Student: The target is human Hikeshi: MFGCLVAGRLVQTAAQQVAEDKFVFDLPDYESINHVVVFMLGTIPFPEGMGGSVYFSYPDSNGMPVWQLLGFVTNGKPSAIFKISGLKSGEGSQHPFGAMNIVRTPSVAQIGISVELLDSMAQQTPVGNAAVSSVDSFTQFTQKMLDNFYNFASSFAVSQAQMTPSPSEMFIPANVVLKWYENFQRRLAQNPLFW
The starting minibinder is: SDRERLILLAKWAAILLRKALRLARLGNTEEAKELIEKAILYLRRIEKLATTPEEEEIVEQAIEAAQEALQLLEQGKPDEVEEILQEAIELLEELIQ

Tutor: All structures and binding outcomes here are computed predictions, not measurements.

Student: What does K11R+L26Q do to the binder?

Tutor: K11 lies against target M1, while L26 has no steady contact. The ranking hardly moves, so the starting design remains the template, our running best. R11 still meets M1, suggesting that either long, positive side chain serves.

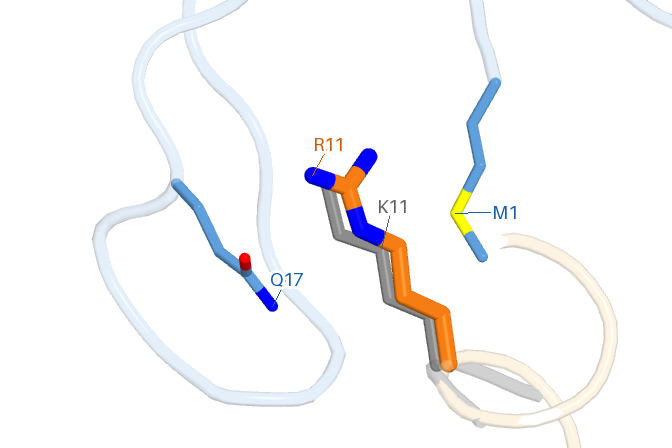
K11R near target M1 and Q17, with the old side chain gray, the new orange and target residues blue. Here and below, any dashes link polar atoms that lie close in one sampled model; the discussion ignores those that don't recur across predictions.

Student: And L26Q+E31K+E34R?

Tutor: None of these residues steadily touches the target. The design ranks about the same. K31 gains a salt bridge to target D119, but binder W12 and I15 lose target M40 and M50, respectively, perhaps offsetting it.

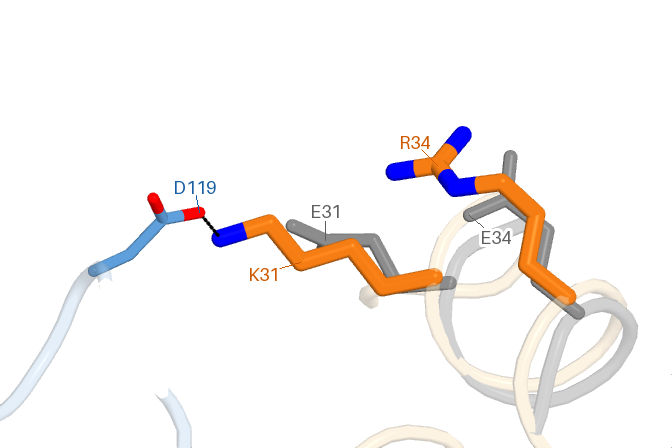
E31K+E34R, with target D119.

Student: What about L26Q+Q86R?

Tutor: Both positions lack steady target contacts, and predicted stability is essentially unchanged. Neither replacement finds a partner, which may be why.

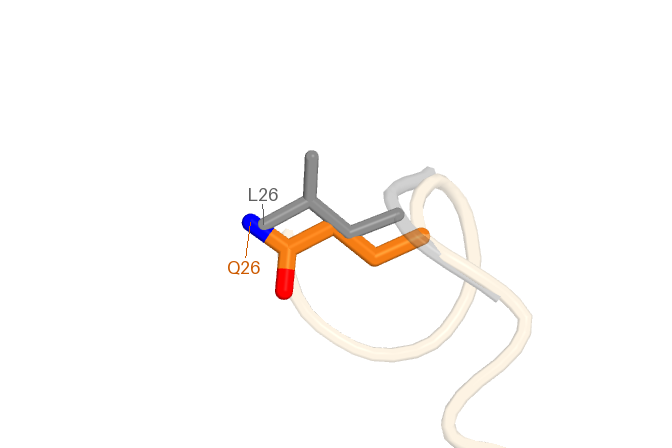
L26Q, with no target residue close enough to draw.

Student: How does L26Q+R45L fare?

Tutor: Like L26, R45 in helix 2 has no steady partner. Yet this design ranks far worse, with no reliable binding pose. L26Q is tolerated in earlier rounds, so suspicion falls on R45L, though the contacts offer no explanation.

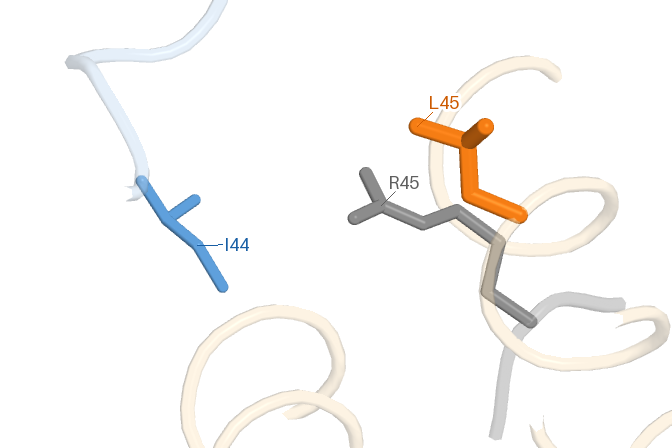
R45L, with target I44.

Student: And L26Q+L41K+R45I?

Tutor: L41 also lacks steady target contact. The combination is predicted to destabilize the complex, and the pose is uncertain. R45 might support the binder's own fold, but neither round isolates it.

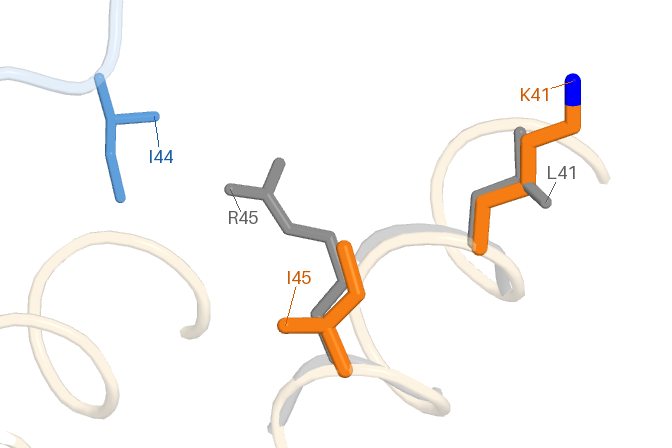
L41K+R45I, with target I44.

Student: What happens with K19M+L26Q?

Tutor: Unlike L26, K19 in helix 1 is busy: it touches target D21 and M50, forms salt bridges with D21 and E116, and hydrogen-bonds to the V115 backbone. The modelled interface improves slightly, and both replacements enter the template. M19 trades those contacts for packing against target L117. A nonpolar side chain may suit this patch, since partly burying lysine means stripping water from its charge.

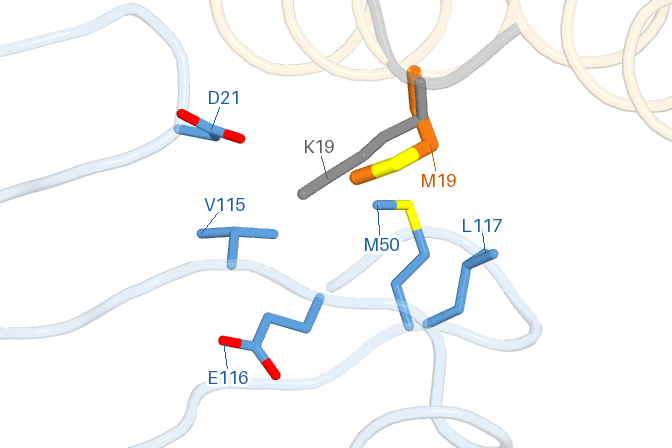
K19M, with target D21, M50, V115, E116 and L117.

Student: What about L9A+M19K?

Tutor: L9 rests on target I44, and M19 on target L117. The pair ranks worse, without a dependable pose. Alanine probably gives up hydrophobic packing, but the returning lysine could also contribute.

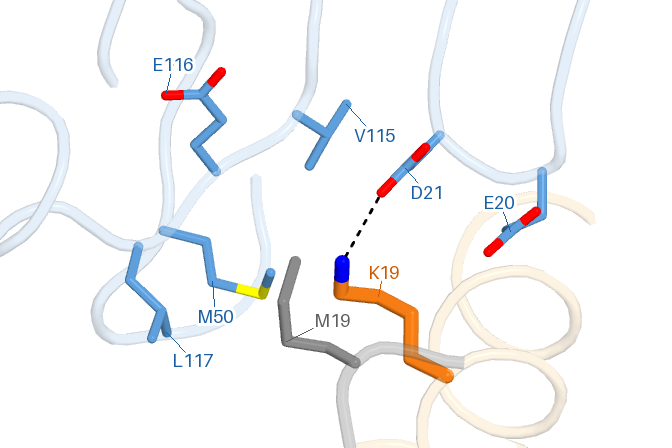
M19K, with target E20, D21, M50, V115, E116 and L117.

Student: And M19K+L23Y?

Tutor: M19 contacts target L117, while L23 has no steady partner. The modelled interface deteriorates. K19 recovers its bonds to target D21 and V115, and Y23 only grazes L117. Those polar bonds may not repay the lost packing, although tyrosine could carry its own cost.

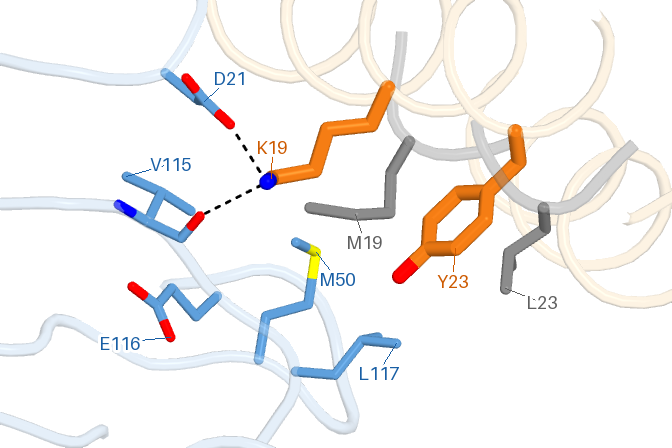
M19K+L23Y, with target D21, M50, V115, E116 and L117.

Student: What does M19F do?

Tutor: Methionine reaches only target L117. Phenylalanine is predicted to stabilize the complex and joins the template. Its ring lies against target D21, M50, E116 and L117, and binder I15 regains contact with M50. This lone replacement earns the credit, probably because a broad, rigid ring fills the site more fully.

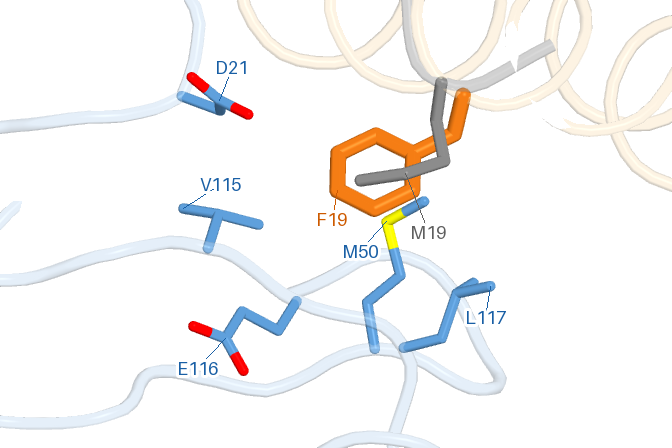
M19F, with target D21, M50, V115, E116 and L117.

Student: How about L16M+F19K?

Tutor: L16 sits against target P47 and M50, beside the patch F19 covers. The design ranks worse. M16 keeps only P47, while K19 bridges to target D21 but misses E116 and L117. Thinner packing at either position could be responsible.

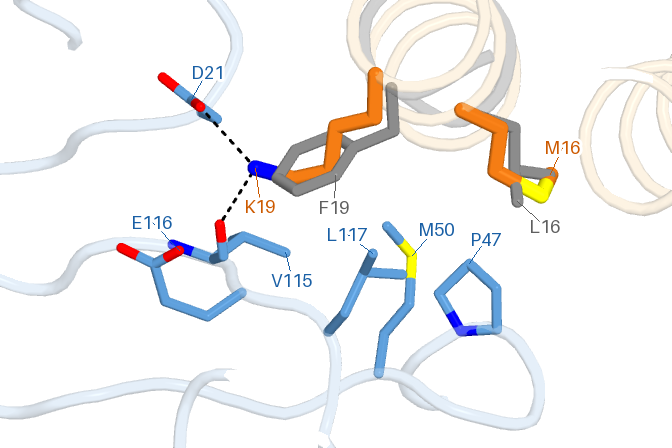
L16M+F19K, with target D21, P47, M50, V115, E116 and L117.

Student: And R5A+E34Y?

Tutor: R5 brushes target T43 and I44, and E34 has no steady contact. The ranking stays level, so the template stands. A5 still grazes I44, Y34 hydrogen-bonds to target E48, and binder K38 swaps its bond to E48's backbone for a salt bridge. These peripheral contacts seem to add little overall.

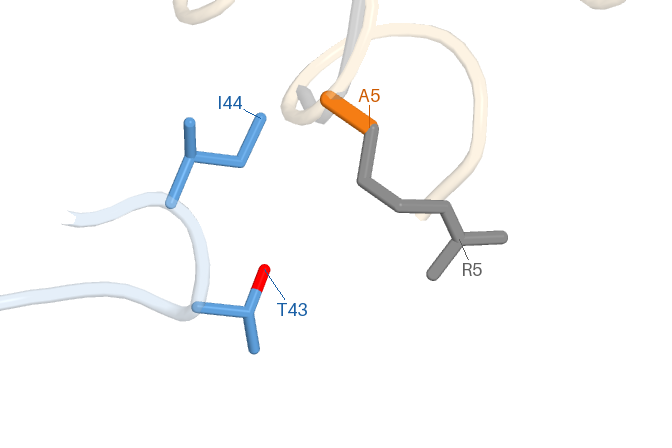
R5A, with target T43 and I44.

Student: What about I15F+F19K?

Tutor: I15 nestles among target E20, D21, M50 and V115, sharing D21 and M50 with F19. The pair is predicted to destabilize the complex greatly, leaving no trustworthy pose. A ring may crowd position 15, compounding the loss of F19.

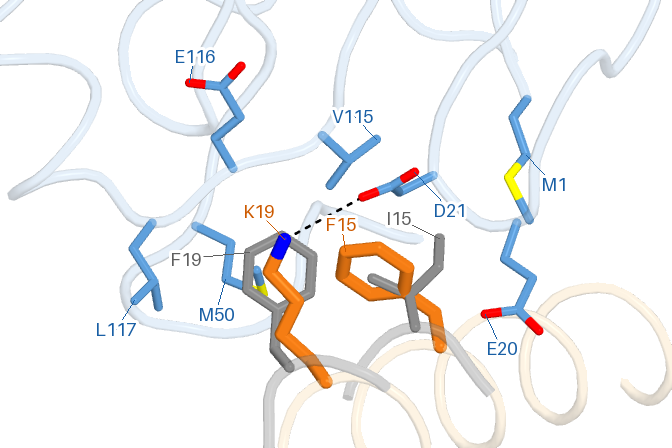
I15F+F19K, with target M1, E20, D21, M50 and V115 to L117.

Student: How does L8I+I96Y fare?

Tutor: L8 touches target M1 and I44, while I96 in helix 4 has no steady partner. The modelled interface improves, and the template takes both. I8 keeps the same partners, Y96 skims target Q17 and E20, and binder R5 settles onto I44. A closer fit is plausible, but these small shifts don't reveal which replacement matters.

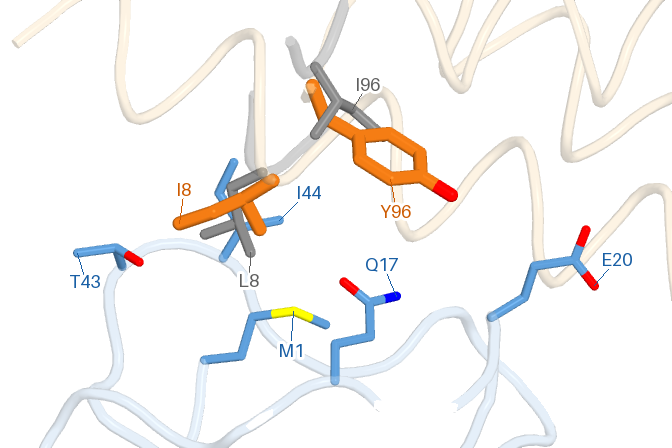
L8I+I96Y, with target M1, Q17, E20, T43 and I44.

Student: And R5F+I8H+W12L?

Tutor: R5 and I8 both meet target I44, with I8 also on M1. W12 spans target M1, I44 to P47 and V115, hydrogen-bonding to the I44 and P45 backbones. The design ranks far worse and cannot be placed reliably. Leucine has neither tryptophan's broad ring nor its side-chain hydrogen-bond donor, a likely cause, though three replacements arrive together.

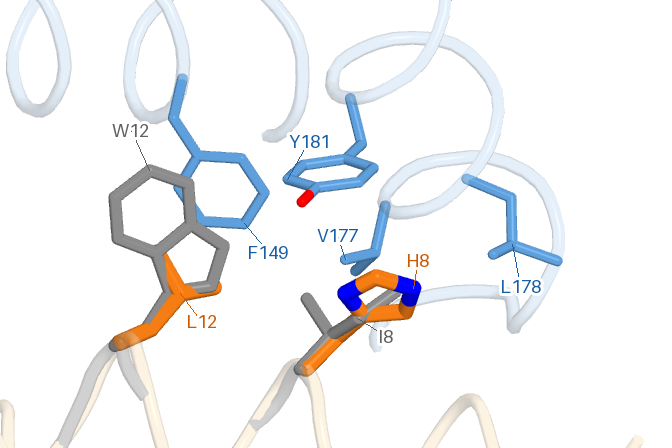
I8H+W12L, with the old binder laid onto the new pose beside target F149, V177, L178 and Y181.

Student: What does F19K+R22D do?

Tutor: F19 covers target D21, M50, E116 and L117, and in this template binder R22 forms a salt bridge with D21. The modelled interface deteriorates. K19 pairs with D21 but leaves E116 and L117, and D22 holds no steady contact. Losing the ring, the arginine's bridge or both probably explains it.

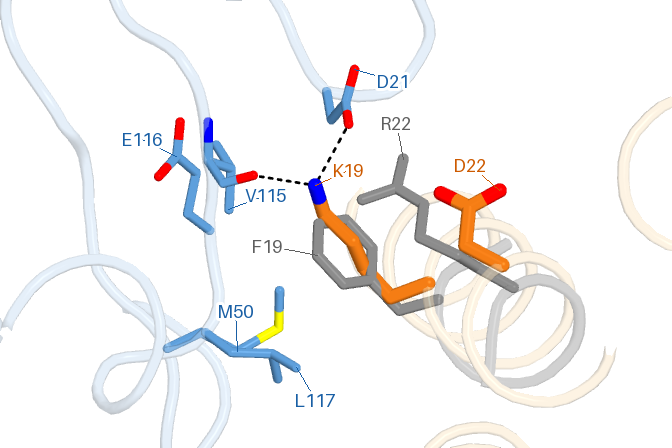
F19K+R22D, with target D21, M50, V115, E116 and L117.

Student: And F19K+R22Q?

Tutor: The same ring contacts and salt bridge are at stake. This too ranks worse. K19 again pairs with target D21, and Q22 finds no partner. Since glutamine is neutral, repulsion from aspartate seems insufficient to explain both rounds.

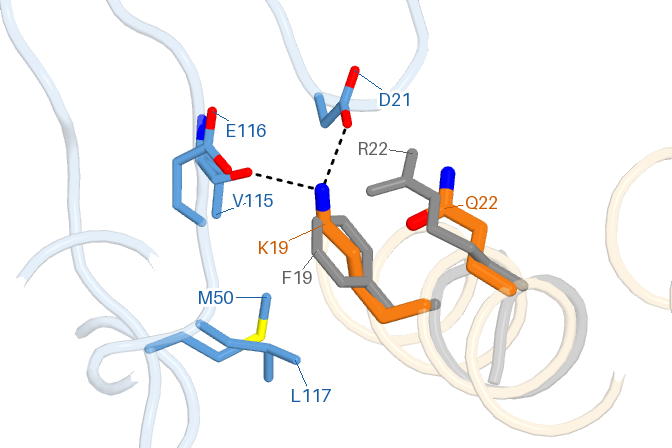
F19K+R22Q, with target D21, M50, V115, E116 and L117.

Student: What about Q26K+E93K?

Tutor: Q26 has no steady contact, while E93 in helix 4 sits near target E20, another negative charge. The pair is predicted to stabilize the complex and is carried forward. K93 lies against E20 and forms a salt bridge, whereas K26 remains unpartnered. Turning repulsion into attraction is the likely reason, though it isn't isolated.

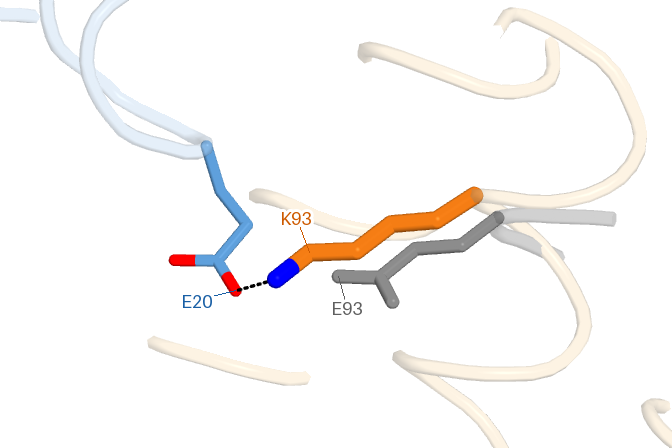
E93K, with target E20.

Student: Which design ranks best overall?

Tutor: That template, which ranks far better than the start and has a confidently predicted interface. It carries L8I+K19F+L26K+E93K+I96Y: SDRERLIILAKWAAILLRFALRLARKGNTEEAKELIEKAILYLRRIEKLATTPEEEEIVEQAIEAAQEALQLLEQGKPDEVEEILQEAIELLKELYQ

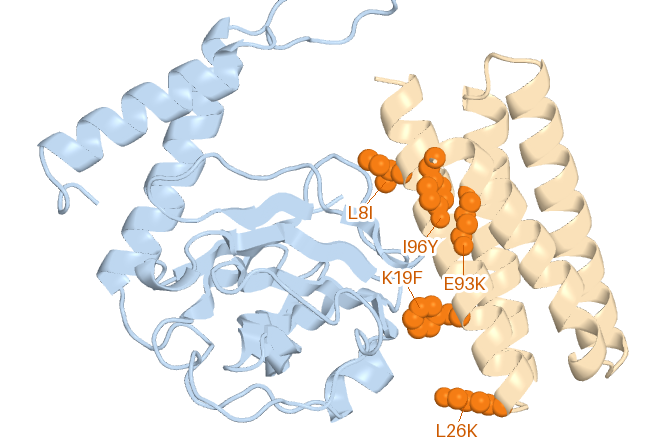
The final complex, with the target pale blue, the binder pale orange and side chains that differ from the start as orange spheres.

Student: So what does Hikeshi want from a binder?

Tutor: The predictions favor a hydrophobic face on helix 1. Aliphatic I8 and L9 cover target I44, W12 supplies a broad ring and backbone hydrogen bonds along the target's I44 to P47 loop, and I15 and L16 meet target M50. The clearest preference is for phenylalanine at binder position 19, reaching from target M50 to L117.

Around that face, they favor positive side chains: binder R18 and K93 for target E20, and binder R22 for target D21. They lean against lysine at 19 and an acid at 93. Shrinking binder L9 or W12, enlarging I15 and making R45 hydrophobic also look risky, though those warnings all rest on combined replacements.